Scientist: A lone glutamate sits among the uncharged residues of a mostly helical site on a DUF222 domain-containing protein from Cryobacterium. That protein is our target, and the binder is a nanobody.

The target sequence is: MTNLLEHPAADAAPGSSAAAWAVAELQALATGLAGALRCSVVGGFDDDGLLQVTTAVEVLGRRVDALRVATAAEVANRSRPELGTGRLSARRGCRTPGELLERVTLVSGPTAQRRMRLGRQLRTGRSLTGEPLPPLFPATAISLATGAIGIDTADAILTALTPTLRCTDLDSVQAAETELVAAATGTSSETPVPASA

The starting nanobody is: QVQLVESGGGLVQAGGSLRLSCTASGRTDGILMMAWFRQAPGKERDRVSAIIVEGSPTWYHDSVKGRFTISRDNAKNTVYLQMNSLKPEDTAVYYCAALVLSEKNPLSFNYYWGQGTQVTVSS

Colleague: All structures and binding outcomes here are computational estimates, and none has been measured. Numbering runs sequentially along each chain, with no antibody scheme, so any residue above 123 is the target's, including that glutamate, Glu179. Each candidate is built from the best design so far, the parent, and compared with it.

Scientist: Should I prioritize F109Y when choosing which binders to make?

Colleague: No, predicted binding falls. Phe109, in the binder's CDR3, rests against the target's Thr164, Ser172, Val173 and Ala176. Tyrosine adds just a hydroxyl, which may be awkward to accommodate there, but the candidate has no reliable pose to confirm that.

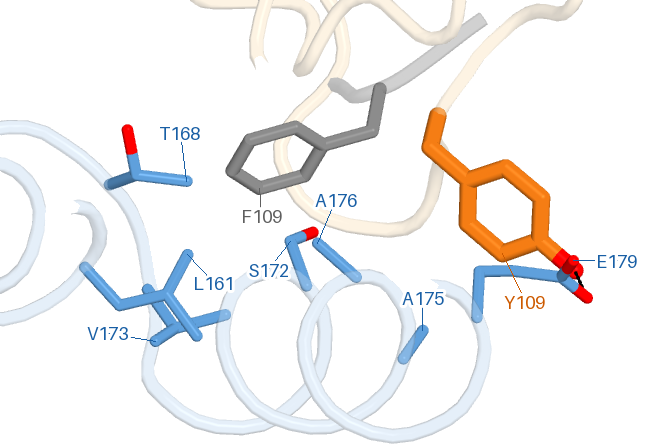
F109Y is shown near target Ser172, Val173 and Ala176, with the old side chain gray, the new one orange and target residues blue. Throughout, dashed lines are the polar contacts of just the one model drawn; only those that persist from model to model count as bonds in the text.

Scientist: What is the net effect of P57T together with F109Y?

Colleague: A large predicted loss. Pro57 in CDR2 lies against the target's Ala156, and this candidate cannot be placed with confidence. It fares worse than F109Y alone, so threonine seems to add a cost, perhaps by loosening a loop that proline stiffens.

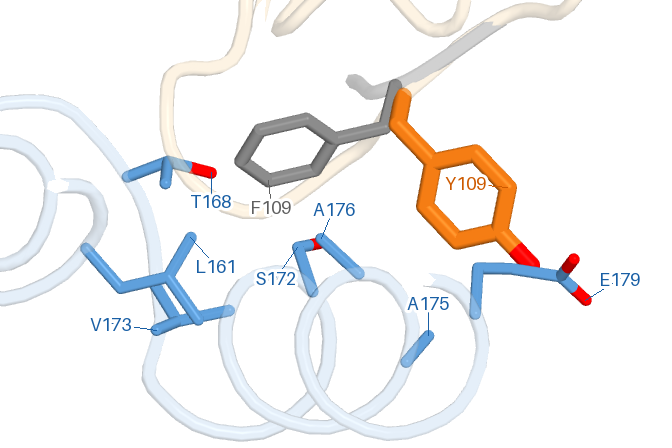
F109Y from this candidate is overlaid on the parent's pose, near target Ser172, Val173 and Ala176.

Scientist: I'm worried A50L might wreck binding. Should I be?

Colleague: Yes, binding is predicted to worsen sharply. Ala50 in CDR2 just grazes the target's Ala183, and with leucine no dependable pose emerges. I infer that the gap holds a methyl group but has no room for a branched chain.

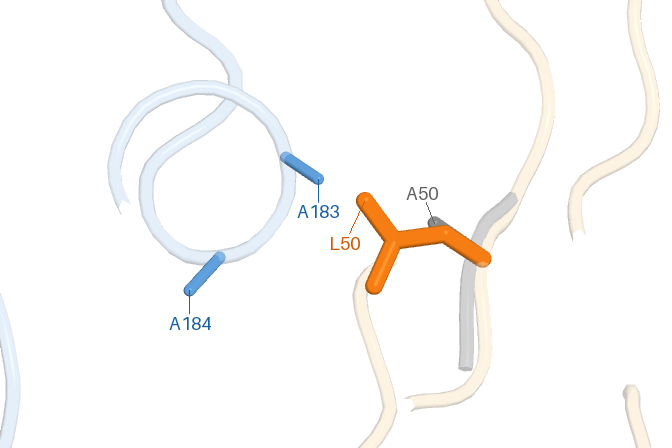
A50L is overlaid on the parent's pose beside target Ala183 and Ala184.

Scientist: How does I52T with Y111F compare with the parent?

Colleague: It probably underperforms by a wide margin. In the parent, Ile52 in CDR2 meets the target's Leu180, while Tyr111 in CDR3 hydrogen-bonds to Glu179. Threonine offers less nonpolar surface, and phenylalanine lacks the bonding hydroxyl. The new pose is uncertain, and either swap could be responsible.

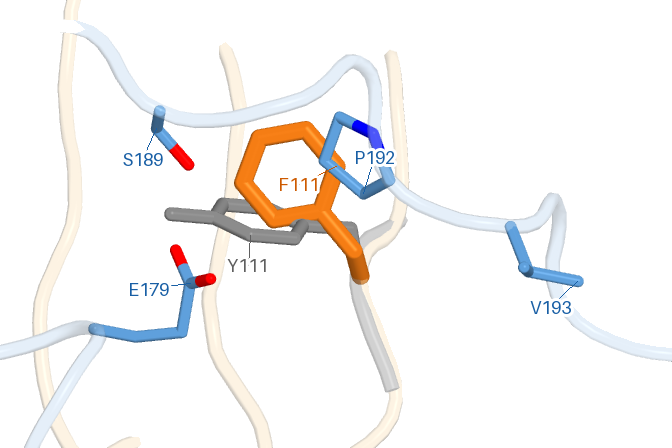
Y111F is overlaid on the parent's pose near target Glu179, Pro192 and Val193.

Scientist: How does E54I alter the interaction with the target?

Colleague: The predicted interaction is diminished. Glu54 in CDR2 lies along the target's Ala156, Thr159 and Ala160, and isoleucine keeps only the last two. In CDR3, Leu107 also loses the target's Cys167, and Phe109 loses Thr164. Glutamate's longer, flexible chain may follow this helix better.

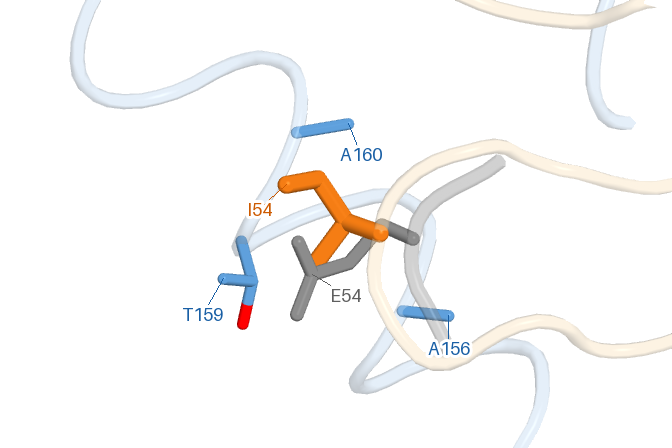
E54I is shown beside target Ala156, Thr159 and Ala160.

Scientist: What does L32G with P57G do to binding?

Colleague: Decline, and a steep one in the prediction. Leu32 in CDR1 brushes the target's Leu161, Ala176 and Leu180, and Pro57 meets Ala156. Glycines remove both side chains and may leave the loops too flexible. No convincing pose results, and the two effects cannot be separated.

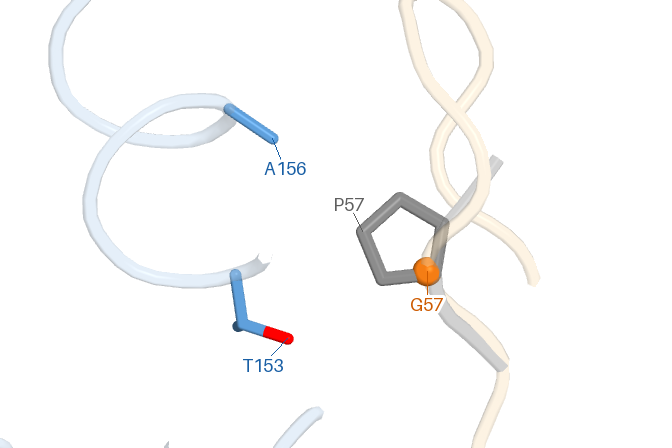
P57G is overlaid on the parent's pose near target Thr153 and Ala156.

Scientist: Does Y111S deserve priority?

Colleague: No, computed binding falls a long way. Tyr111 both leans on the target's Glu179 and hydrogen-bonds to it. Serine keeps a hydroxyl but is probably too short to do either job, and the candidate finds no settled placement.

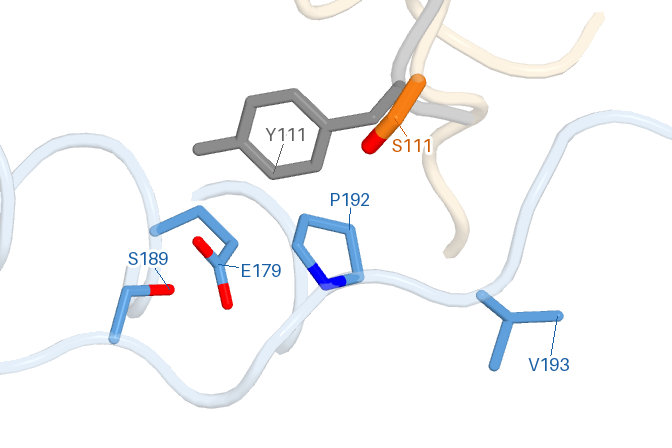
Y111S is overlaid on the parent's pose near target Glu179, Ser189 and Val193.

Scientist: What is the net effect of F109I plus Y111F?

Colleague: A heavy loss in predicted binding. One swap takes the flat ring away from the target's Val173 and Ala176, and the other removes the hydroxyl that reaches Glu179. Both are plausible costs, but there is no trustworthy pose and no way to divide the blame.

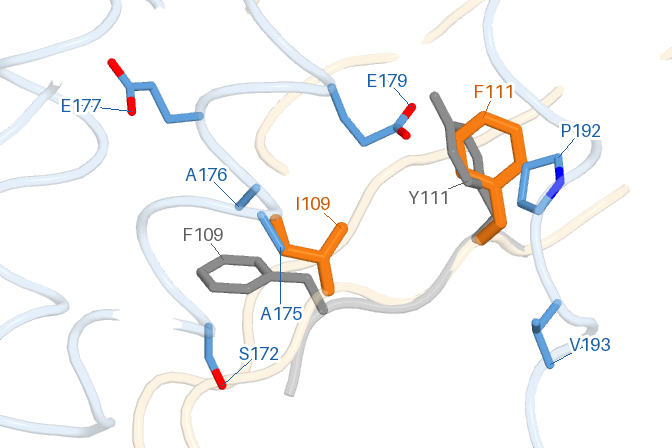
F109I and Y111F are overlaid on the parent's pose near target Ser172, Ala176 and Glu179.

Scientist: Should I worry that F109N might ruin binding?

Colleague: No, predicted binding stays about the same. The pose shifts, though. Asn109 gives up the ring's contacts and only skims the target's Pro192. The binder's Glu54 loses Ala156 and Thr159, and its Trp59 loses Gly186. In exchange, framework Arg47 forms a salt bridge with Glu179 and presses on Ala182, while Arg45 meets Pro194. Those gains may offset the losses, and the parent stays.

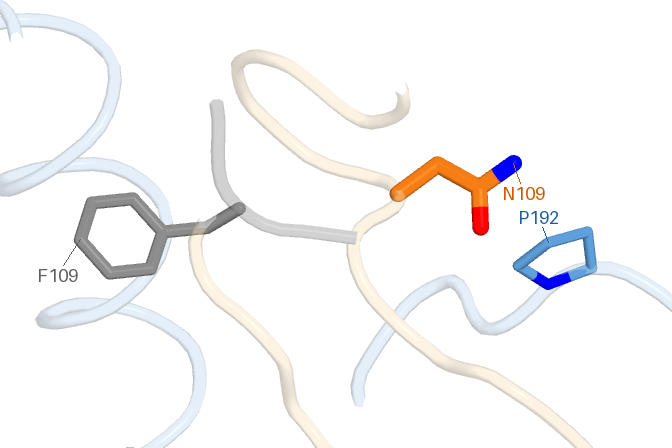
F109N is shown near target Pro192, with the old binder overlaid on the new pose.

Scientist: How do you rate P57E with F109V against the parent?

Colleague: It probably falls far short. Glutamate replaces the rigid proline beside the target's Ala156, and valine is much smaller than the ring that spans Thr164 to Ala176. Either could weaken the fit, but the pose is too uncertain to say how.

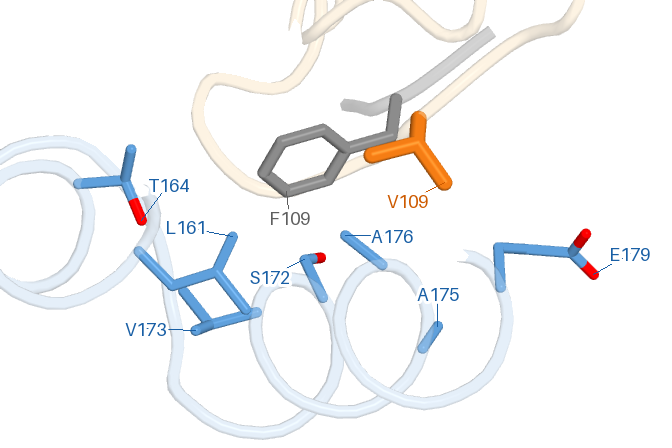
F109V is overlaid on the parent's pose near target Thr164, Val173 and Ala176.

Scientist: What does Y112F do to the interaction?

Colleague: It leaves the predicted interaction essentially unaltered. Tyr112 in CDR3 has no consistent target contact. Phenylalanine picks up the target's Ala197, while Leu107 loses Cys167 and Phe109 loses Thr164. That looks like an even trade, and the starting design remains the parent.

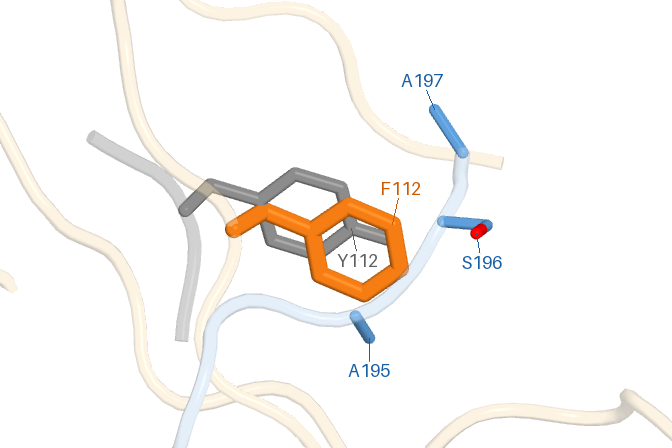
Y112F is shown beside target Ala195, Ser196 and Ala197.

Scientist: Can you describe the consequence of N110F?

Colleague: Improvement, as modelled. Asn110 in CDR3 makes no lasting contact, whereas phenylalanine lies against Pro194 and Ser196 in the target's terminal loop. Tyr111 gains a backbone-to-backbone hydrogen bond with Pro194, Leu99 reaches Val193, and Arg47 forms a salt bridge with Glu179, although Leu107 stops packing against Thr168. Aromatic rings sit well on proline, which may help hold this loop. This candidate becomes the parent.

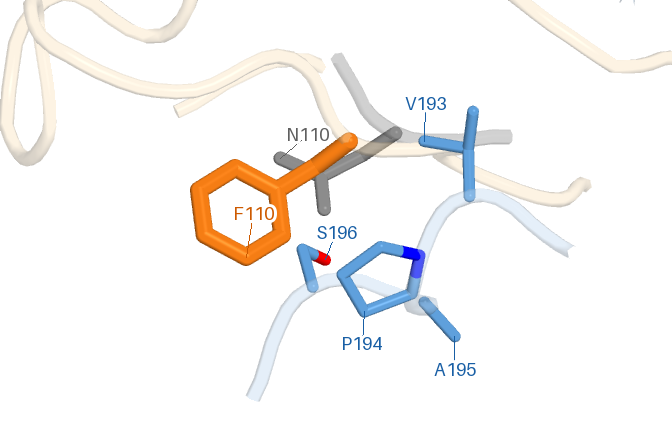
N110F is shown beside target Val193, Pro194 and Ser196.

Scientist: On that parent, should I prioritize Y111L?

Colleague: No, expected binding drops sharply. Tyr111 now contacts the target's Glu179 and Val193, hydrogen-bonds to Glu179, and pairs its backbone with Pro194 and Ser196. Leucine gives no credible pose, suggesting that nonpolar bulk alone cannot replace the ring and hydroxyl.

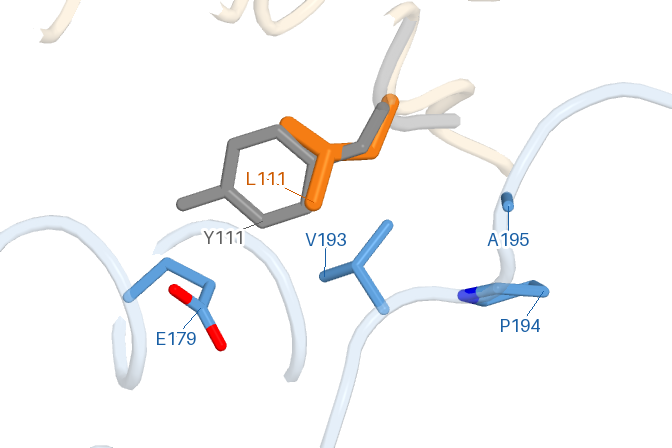
Y111L is overlaid on the parent's pose near target Glu179, Val193 and Pro194.

Scientist: What is the net result of L32M with F109H?

Colleague: A large net loss in computed binding. In this parent, Leu32 nestles against the target's Ala160, Leu161 and Leu180. Phe109 touches Thr164 and Ala176 and has a backbone hydrogen bond with Ser172. Methionine is more flexible and histidine more polar, so either might suit this largely nonpolar surface less well. The candidate's placement is unresolved.

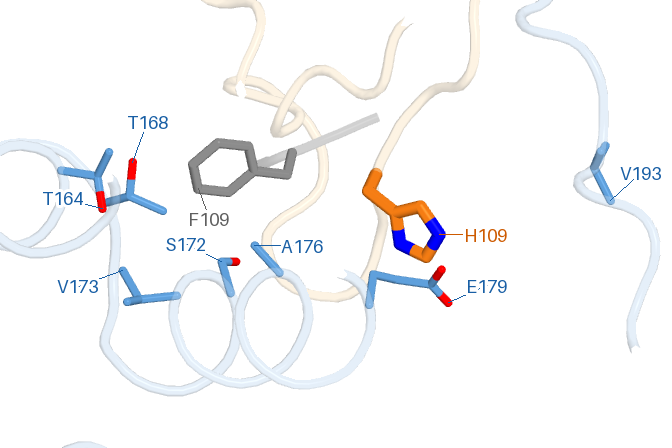
F109H is shown near target Thr164, Ser172 and Ala176.

Scientist: I'm concerned that Y111V could spoil binding. Is that justified?

Colleague: Yes, it is predicted to be much worse. Valine is short and has no side-chain donor for the target's Glu179. Its backbone could in principle still pair with the target's loop, but as with serine and leucine, no firm pose appears. That points to the tyrosine side chain itself.

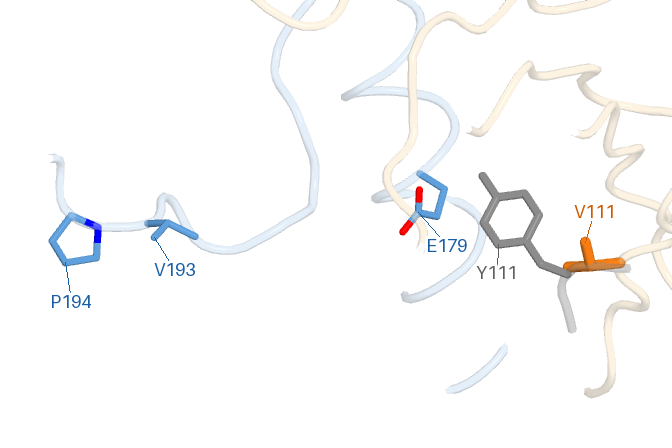
Y111V is shown near target Glu179, Val193 and Pro194.

Scientist: How does L101F with L107I measure up to the parent?

Colleague: It probably outperforms it. Both swaps are in CDR3. Phe101 keeps leucine's contacts with the target's Cys167 and Thr168 and adds Thr164. Ile107 stays on Cys167 but loses the backbone hydrogen bond with Thr168. Phe109 gains Leu161, while Leu99 and Tyr111 release Val193 and Phe110 leaves Ser196. Fuller packing on the helices may outweigh those loop losses, though neither swap can take the credit alone. Both join N110F in the new parent.

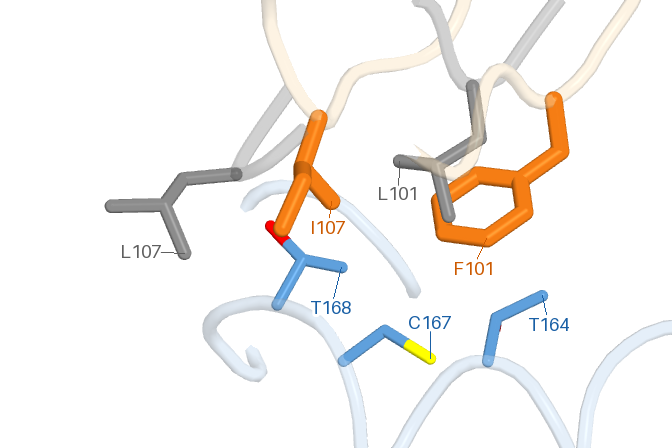
L101F and L107I are shown beside target Thr164, Cys167 and Thr168.

Scientist: How do G55T and F109Y together change the interaction?

Colleague: It is greatly diminished in the prediction. Gly55 in CDR2 has no regular contact, and threonine only brushes the target's Ala156. Tyr109 keeps most of the ring's contacts and trades packing on Thr164 for a hydrogen bond, and Phe110 regains Ser196. However, Ile52 loses the target's Ile157, and Glu54 loses Ala156 and Thr159. The looser CDR2 may explain the drop, but I cannot assign it to one swap.

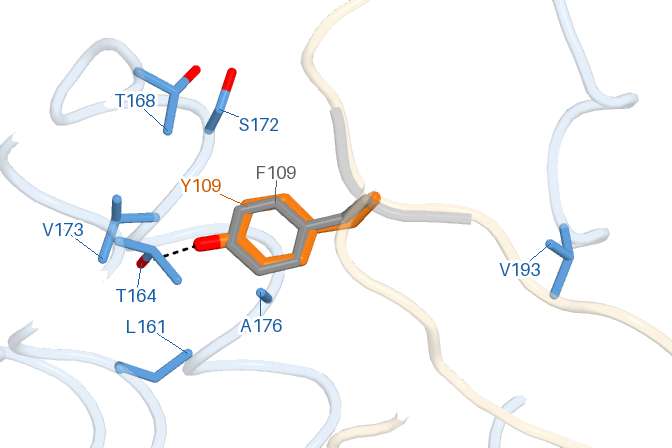
F109Y is shown among target Leu161, Thr164, Val173 and Ala176.

Scientist: What is your a verdict on F110Q with Y112E?

Colleague: Decline, by the computed estimate. In this parent, Phe110 has no persistent target contact and Tyr112 only grazes the target's Ser196. Neither replacement makes a stable contact, so the contacts do not explain the loss.

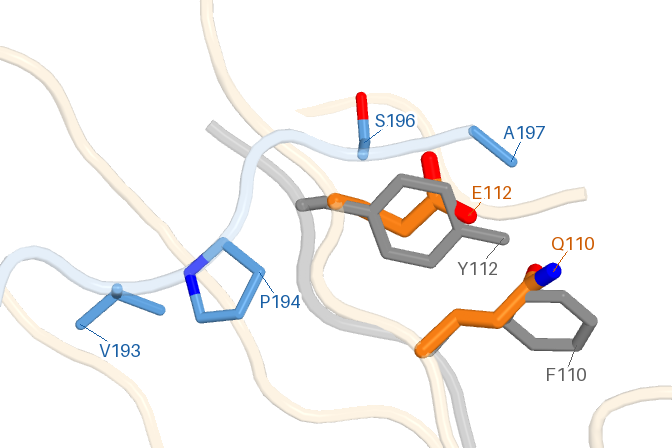
F110Q and Y112E are shown near target Pro194, Ser196 and Ala197.

Scientist: Which design comes out best overall?

Colleague: The one carrying L101F, L107I and N110F. It is predicted to bind far better than the start, with moderate confidence in the modelled interface.

Its sequence is: QVQLVESGGGLVQAGGSLRLSCTASGRTDGILMMAWFRQAPGKERDRVSAIIVEGSPTWYHDSVKGRFTISRDNAKNTVYLQMNSLKPEDTAVYYCAALVFSEKNPISFFYYWGQGTQVTVSS

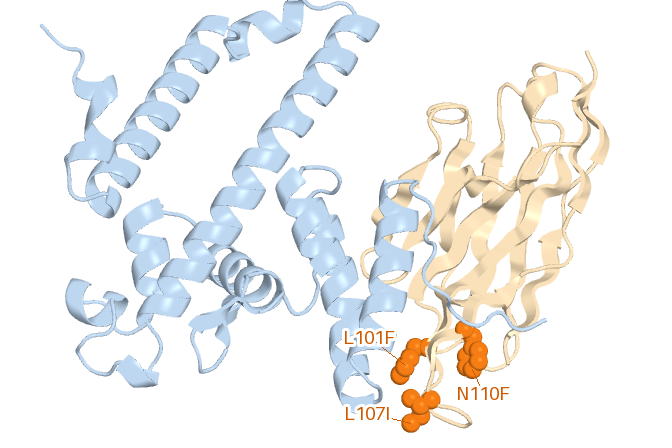
The whole final complex shows the target in pale blue and the binder in pale orange, with side chains changed from the start as orange spheres.

Scientist: So what does this target want from a binder?

Colleague: The predictions favor broad nonpolar packing along its helices. In CDR3, Phe101 and Ile107 cover the area around the target's Cys167, Phe109 sits among Leu161, Thr164, Ser172, Val173 and Ala176, and Leu99 meets Leu180. The binder's Met33 and Trp59 pack around Ala183, and Arg47 hydrogen-bonds to the target backbone at Ala182 and Thr187, though no swap tests these three or Leu99. In CDR2, the predictions favor a small residue at 50 and glutamate over isoleucine at 54, with less direct support for keeping Ile52 and Pro57.

They also favor phenylalanine at 110 and tyrosine at 111. These engage the terminal loop and Glu179 in an earlier parent, although neither is a steady contact in the final model. They disfavor bulk at 50, smaller nonaromatic residues at 111 and tyrosine at 109, where only asparagine matches phenylalanine, and then in a shifted pose.